# Reading a minibinder interface on CDP-paratose 2-epimerase

The target is CDP-paratose 2-epimerase from bacteria, possibly a single domain of it. Its binding site combines a largely hydrophobic helix with neighbouring loops and strand residues.

Target sequence: MSENESIEIGNKINIYNNGLWSYKLETEQLIKSNIKKVFDFYATPKNLNLITPPFLNFKILGNFIDTTAEGMEFTYKLKLHKIPVFWKSRIEQWDPPNKFVDKQLFGPYLKWHHYHFFEAVGDLTKVIDIVYYTVPGGALIHKLFVKKDLINIFNYRKKSLDNIFN

Starting 70-residue minibinder: MSELERLYRRILMLFGKLQATPESDEAGRRRYLRQMRETALEIAATAFAEGYDLADFNLADEIREIFERQ

Predicted structure:
């Protein structure tokens, strides 16, 4: 009992109301690697393929650069509930090795604003994800579909990062 | 949950079409917004018929937000 509950505190995905049709997702994970290596993994756009669930059929479109910088835009194709979706993001802030922020310009949400924080904890790295998002279709669609989708996506990401680094 | 998932797929499709419609095509954008509003109302009606508790939702504000975005 106690071990499962204490592990979930460090691996929990928390979702809060944040206004009309709007929510805040936050989660954190300890990764057994130093902050520069962890940040560089996130800084390589192709690595998103390694941490995105296969059921989304995720594909990054266009010519690929191995690096990321503030102001860069990326376009993805994925399948959400059998609907093909294009998703365009822009890097709003880029502060290696501690932080970057991306924002949806086009995609399945009315708003999607994703903060990534990286903190050194000894030889380990704490990765913190905070997402502010607004759901088309409102609270009922969030309760029935979007919340479950996001929990599944971030849990897969955590498991993938564990496999890659730990 | 099949009918509600079908309606959610429709919202995703319509929102994608709205975002792909040029700002200069005001009639096209209004058509997709109207269809999204109609679909959101159908979602609420379907959820009510299936026994979901809608007391925690402000349906009027939810519909208004869809029409005010874009």
């Amino acid at each position: 009992m106690s071990e499962n509950e204490s592990i979930e505190i460090g691996n929990k995905i928390n979702i809060y109301n944040n206004g009309l049709w709007s929510y805040k997702l936050e989660t954190e994970q300890l990764i057994k690697s130093n902050i520069k290596k962890v940040f560089d993994f996130y800084a390589t756009p192709k690595n998103l393929n390694l941490i995105t669930p296969p059921f989304l059929n995720f594909k990054i479109l266009g010519n690929f650069i191995d690096t990321t910088a503030e102001g860069m835009e990326f376009t993805y194709k994925l399948k959400l509930h059998k609907i093909p979706v294009f998703w365009k993001s822009r890097i709003e802030q880029w502060d290696p090795p501690n932080k970057f922020v991306d924002k949806q310009l086009f995609g399945p949400y009315l708003k999607w604003h994703h903060y990534h924080f990286f903190e050194a904890v000894g030889d380990l790295t704490k990765v913190i994800d905070i997402v502010y998002y607004t759901v088309p279709g409102g609270a009922l669609i969030h309760k029935l579909f979007v919340k479950k989708d996001l929990i599944n996506i971030f849990n897969y990401r955590k498991k993938s990062l564990d496999n890659i680094f730990n | 949950m099949s009918e509600l998932e079908r309606l959610y797929r429709r919202i995703l499709m319509l929102f994608g079409k709205l975002q792909a419609t040029p700002e200069s095509d005001e009639a096209g954008r209004r058509r997709y917004l109207r269809q999204m509003r109609e679909t959101a109302l159908e979602i609420a009606a379907t959820a009510f018929a299936e026994g979901y508790d809608l007391a925690d939702f402000n349906l009027a504000d939810e519909i208004r937000e869809i029409f005010e975005r874009q």

The structures and binding effects described here are all computed, not measured. Each design makes substitutions in the template, meaning the best binder so far.

## Design 1: p.Tyr52Glu/p.Ile66Ala

What happens when a loop tyrosine becomes acidic and helix 3 loses bulk?

Result: A predicted gain, making this the template. Glu52 keeps tyrosine's contact with target Leu144. Ala66 stays on target Trp21 and adds Gly137, perhaps because its small size allows a closer approach. Binder Asp53 gains a backbone hydrogen bond to target Lys143.

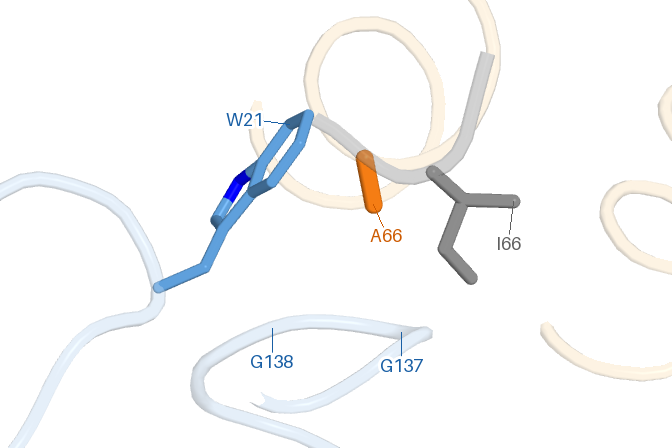
p.Ile66Ala near target Trp21 and Gly137, with the old binder overlaid on the new pose (old side chain gray, new orange, target blue). Each close-up shows one of several predicted models, with close polar atoms joined by dashes; only those that persist from model to model count as bonds in the text.

## Design 2: p.Tyr8Leu/p.Glu52Phe

What if helix 1 gives up an aromatic ring and the loop receives one?

Result: A large predicted loss. Tyr8 lay against target His81, Ile141 and Phe145, a patch leucine may cover poorly. The variant cannot be placed reliably, so its contacts are unknown.

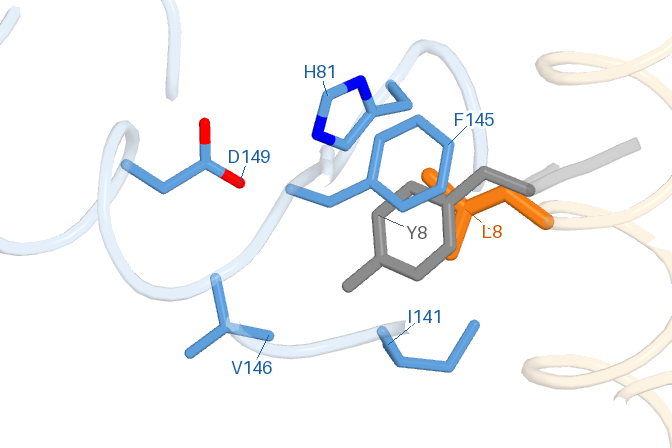
p.Tyr8Leu with target His81, Ile141 and Phe145.

## Design 3: p.Leu4Ala/p.Met36His

How do alanine in helix 1 and histidine in helix 2 fare?

Result: They are predicted to weaken binding greatly, leaving the pose uncertain. Leu4 rested on target Phe145, while Met36 only grazed target Pro136. Lost hydrophobic contact or added polarity could be responsible.

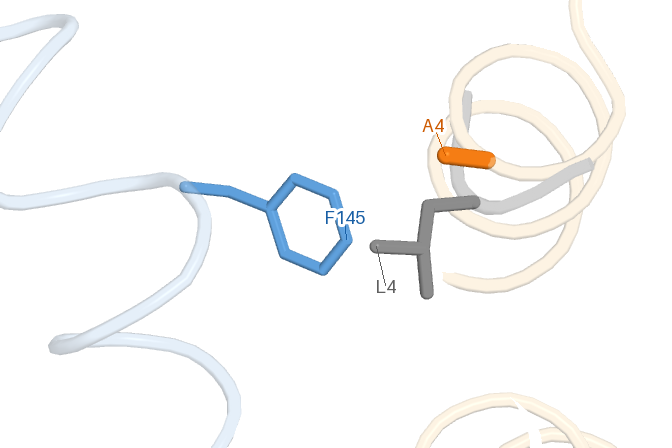
p.Leu4Ala, overlaid on the template's pose, beside target Phe145.

## Design 4: p.Leu12Glu/p.Arg69Met

What follows from adding a charge to helix 1 and removing one from helix 3?

Result: Predicted binding weakens sharply, and no dependable pose emerges. Leu12 nestled among target Leu80, His81 and Ile83, where burying a carboxylate is probably costly. Replacing Arg69, which touched target Leu20 and Trp21, may also contribute.

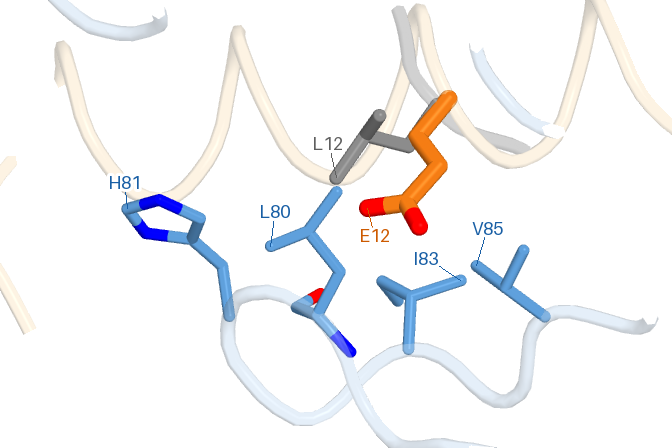
p.Leu12Glu, overlaid on the template's pose, near target Leu80, His81 and Ile83.

## Design 5: p.Ile11Phe/p.Glu62Asp

What do a ring in helix 1 and a shorter acid in helix 3 bring?

Result: A large predicted gain, and both carry forward. Ile11 had no consistent partner, whereas Phe11 reaches target Pro136 and Ile141. Asp62 loses glutamate's hydrogen bond to the target's Ala139 backbone. The new nonpolar packing seems the likelier cause, though neither substitution is tested alone.

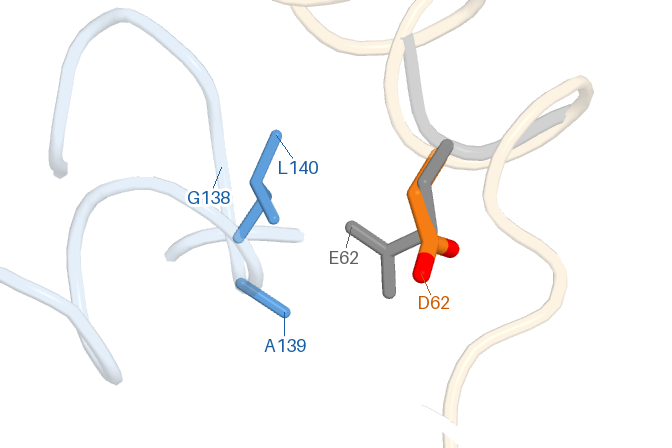
p.Glu62Asp beside target Gly138, Ala139 and Leu140.

## Design 6: p.Gln19Arg/p.Ala47Arg

How does the site respond to arginines in helices 1 and 2?

Result: The pair is predicted to weaken binding substantially. Arg19 keeps glutamine's contacts with target Phe106 and Gly107 and adds a hydrogen bond to Tyr109's backbone. Arg47, like alanine, meets target Leu144. These contacts do not explain the loss.

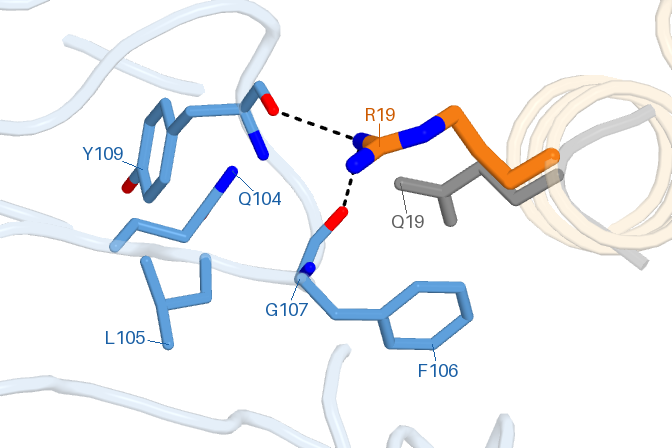
p.Gln19Arg with target Phe106, Gly107 and Tyr109.

## Design 7: p.Arg9Gln/p.Phe57Val

What if helix 1 sheds a positive charge and a loop residue shrinks?

Result: Binding is predicted to strengthen, and this becomes the template. Gln9 preserves the hydrogen bond to target His81's backbone while plausibly relieving repulsion from target Lys82. Val57 stays on target Ala139 and trades Lys143 for Leu140, a fitting nonpolar partner.

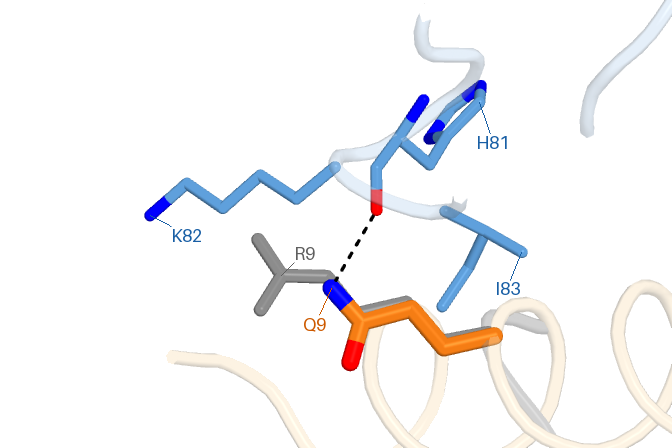
p.Arg9Gln beside target His81, Lys82 and Ile83.

## Design 8: p.Leu4Trp/p.Phe11Leu

Does it matter where helix 1 carries its aromatic bulk?

Result: This rearrangement brings a large predicted loss. Trp4 still meets target Phe145, but Leu11 retains only target Ile141, giving up Pro136 and Gly137. That loop may favor a ring, although tryptophan's size could also hurt.

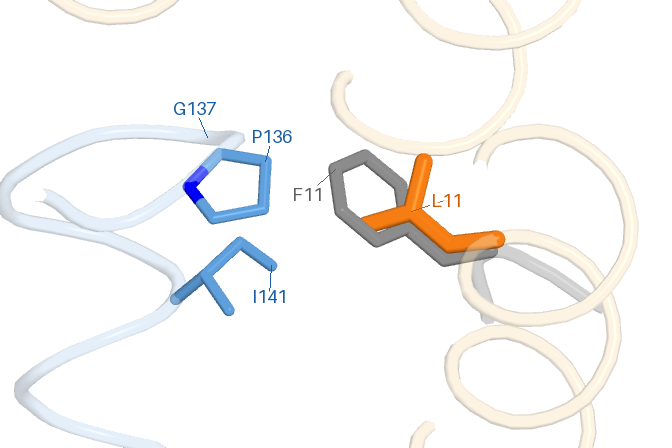
p.Phe11Leu with target Pro136, Gly137 and Ile141.

## Design 9: p.Met13Ala/p.Glu65Leu

What comes of trimming helix 1 and making helix 3 more hydrophobic?

Result: Predicted binding is essentially unchanged, so the template stays. Either residue at position 13 only brushes target Ile83. Glu65 skimmed target Leu20, and Leu65 rests on Trp21 without evident benefit.

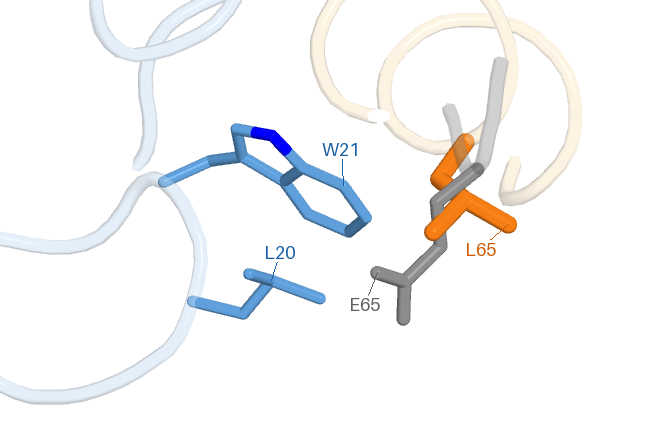
p.Glu65Leu near target Leu20 and Trp21.

## Design 10: p.Phe11His/p.Asp62Ala

How does a polar ring in helix 1 combine with alanine in helix 3?

Result: There is little predicted change. His11 keeps target Pro136 and Ile141 and hydrogen-bonds to Pro136's backbone, consistent with a ring suiting this spot. Ala62 forfeits the hydrogen bonds that Asp62 makes in this template to target Trp21 and Ala139.

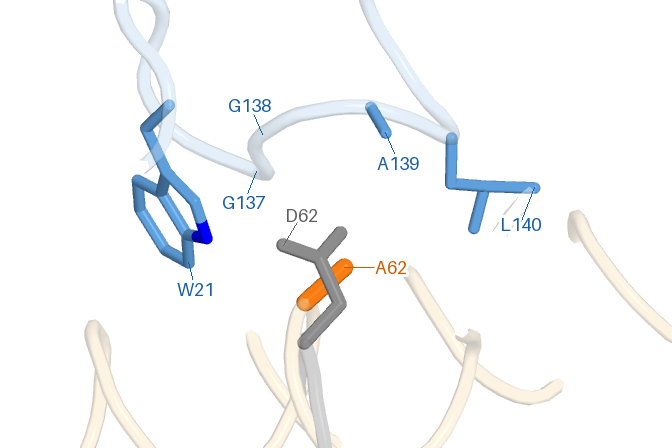
p.Asp62Ala with target Trp21, Gly137 and Ala139.

## Design 11: p.Phe15Asn/p.Asp62Thr

What do small, neutral polar residues do in helices 1 and 3?

Result: Predicted binding holds roughly steady. Phe15 covered target Pro108, Tyr109, Leu110 and Pro136; Asn15 instead hydrogen-bonds to Pro108's backbone, possibly compensating. Thr62 touches target Gly138 and Ala139 and has a backbone hydrogen bond with Trp21.

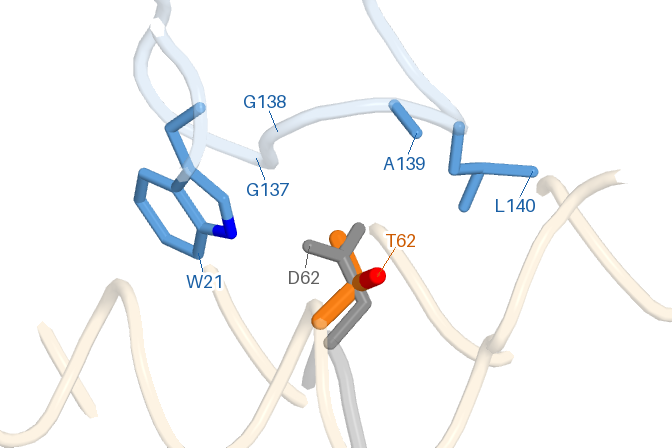
p.Asp62Thr near target Trp21, Gly138 and Ala139.

## Design 12: p.Tyr8Ile/p.Leu54Val

How do beta-branched side chains fare in helix 1 and the loop?

Result: They are predicted to weaken binding. Ile8 keeps tyrosine's partners, but may suit the rings of target His81 and Phe145 less well. Position 54 shifts from target Leu140 to Leu144, and binder Asp62 loses its hydrogen bonds, so the cause is ambiguous.

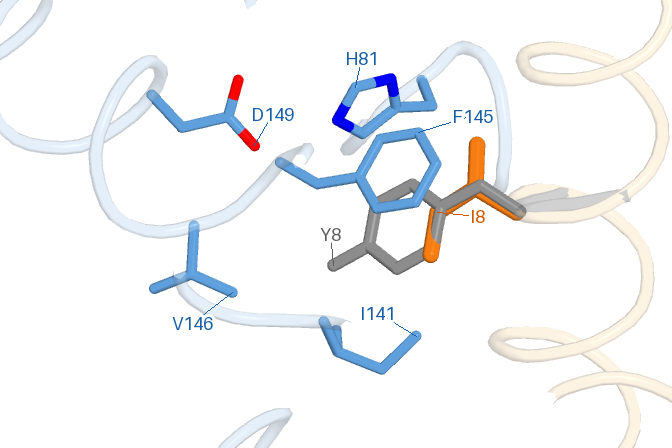
p.Tyr8Ile beside target His81, Ile141 and Phe145.

## Design 13: p.Ala66Phe/p.Arg69Leu

What if the end of helix 3 becomes more hydrophobic?

Result: No clear predicted gain or loss follows. Phe66 adds target Gly137 to alanine's Trp21 contact, and Leu69 reaches target Trp21 and Leu110 where arginine had no lasting partner. Broader contact need not mean a better interface.

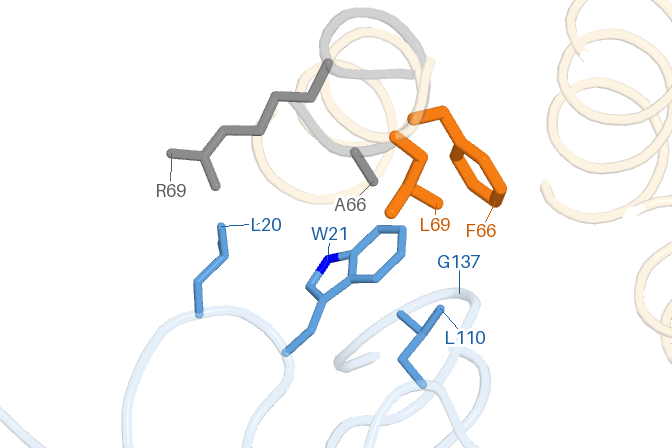
p.Ala66Phe/p.Arg69Leu with target Trp21, Leu110 and Gly137.

## Design 14: p.Ala40Val/p.Val57Ser

What is the effect of more bulk in helix 2 and a hydroxyl in the loop?

Result: Modelled binding stays about level. Ala40 hardly reached target Leu140, while Val40 engages Ile141. Ser57 lets go of target Ala139 and Leu140, so the substitutions may offset each other.

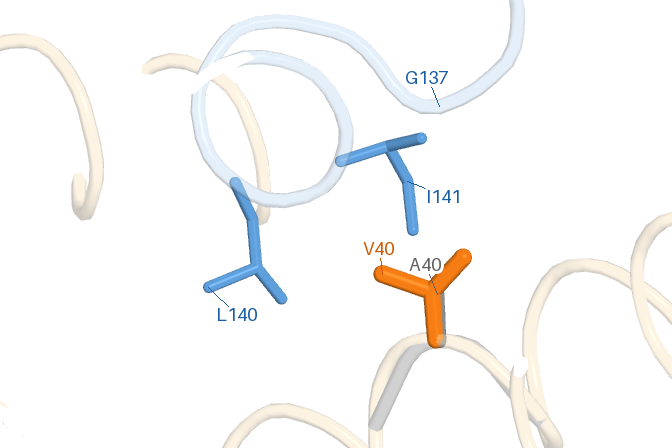
p.Ala40Val near target Leu140 and Ile141.

## Design 15: p.Asp56Glu/p.Glu65Leu

How does a longer loop acid pair with leucine in helix 3?

Result: The pair is predicted to be roughly neutral. Glu56 loses aspartate's salt bridge to target Lys143, while Leu65 settles against target Leu20 and Trp21. The bridge appears dispensable here.

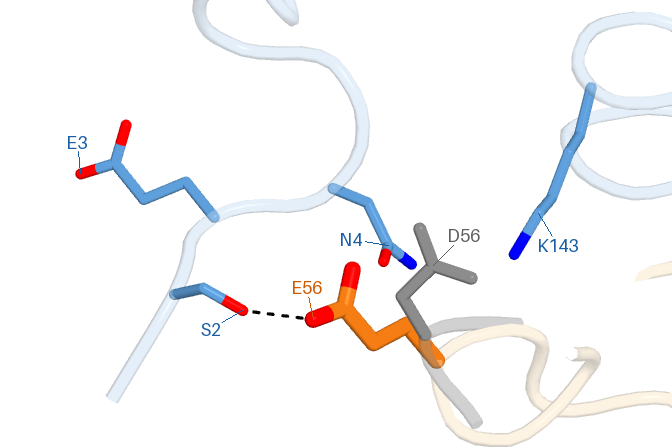
p.Asp56Glu with target Lys143, Ser2, Glu3 and Asn4.

## Design 16: p.Asp62Ser/p.Ala66Tyr

What happens with a small and a large hydroxyl-bearing residue in helix 3?

Result: Predicted binding scarcely moves. Ser62 keeps the hydrogen bond to target Ala139's backbone but loses Trp21. Tyr66 extends beyond target Trp21 to Leu110, Pro136 and Gly137, with no net advantage.

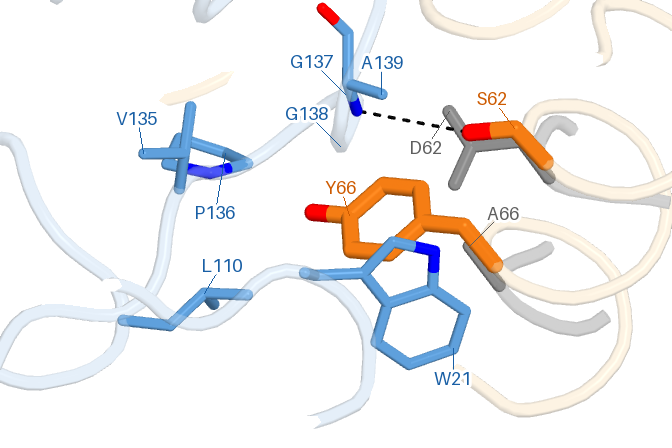
p.Asp62Ser/p.Ala66Tyr near target Trp21, Leu110, Pro136 and Ala139.

## Design 17: p.Asp53Gln/p.Asp62Val

What if the loop and helix 3 each give up an acid?

Result: Binding is expected to remain similar. Gln53 keeps the backbone hydrogen bond with target Lys143. Val62 exchanges aspartate's hydrogen bonds for packing against target Gly137 and Leu140, suggesting that charge is optional there.

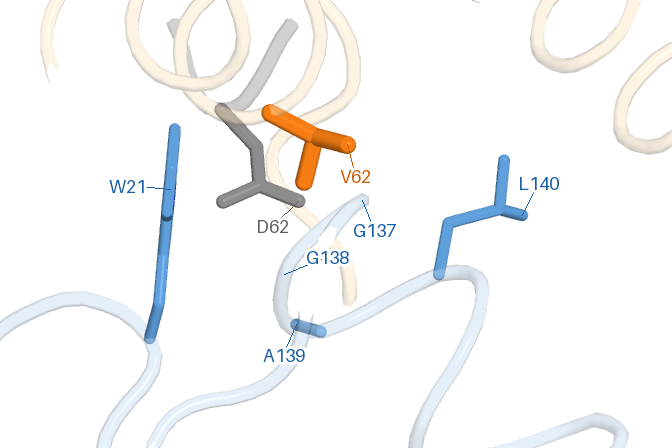
p.Asp62Val beside target Trp21, Gly137 and Leu140.

## What this target wants from a binder

Design 7 is the best overall, with a large predicted gain over the start. It carries p.Arg9Gln/p.Ile11Phe/p.Tyr52Glu/p.Phe57Val/p.Glu62Asp/p.Ile66Ala.

Final sequence: MSELERLYQRFLMLFGKLQATPESDEAGRRRYLRQMRETALEIAATAFAEGEDLADVNLADDIREAFERQ

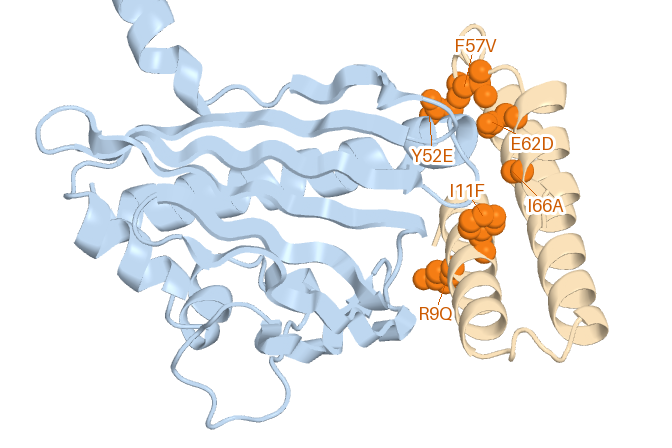
The final complex, with the target pale blue, the binder pale orange and side chains that differ from the start as orange spheres.

Because substitutions come in pairs, preferences at single positions are inferences. The predictions favor an interface anchored by binder helix 1: Leu4 and aromatic Tyr8 against target Phe145, a ring at position 11 against target Pro136 and Ile141, and hydrophobic Leu12 against target Leu80 and Ile83. Near target Lys82, they favor a neutral hydrogen-bonding residue at position 9.

Helix 2 and the following loop cover target Leu140 and Leu144, mostly with nonpolar side chains. Binder position 15 accepts asparagine, and positions 62, 65 and 66 tolerate varied chemistry, but extra packing around target Trp21 brings no predicted gain.

The predictions argue against aliphatic residues at positions 8 and 11, a charge at 12, arginines at 19 and 47 together and, less certainly, large changes in size at position 4.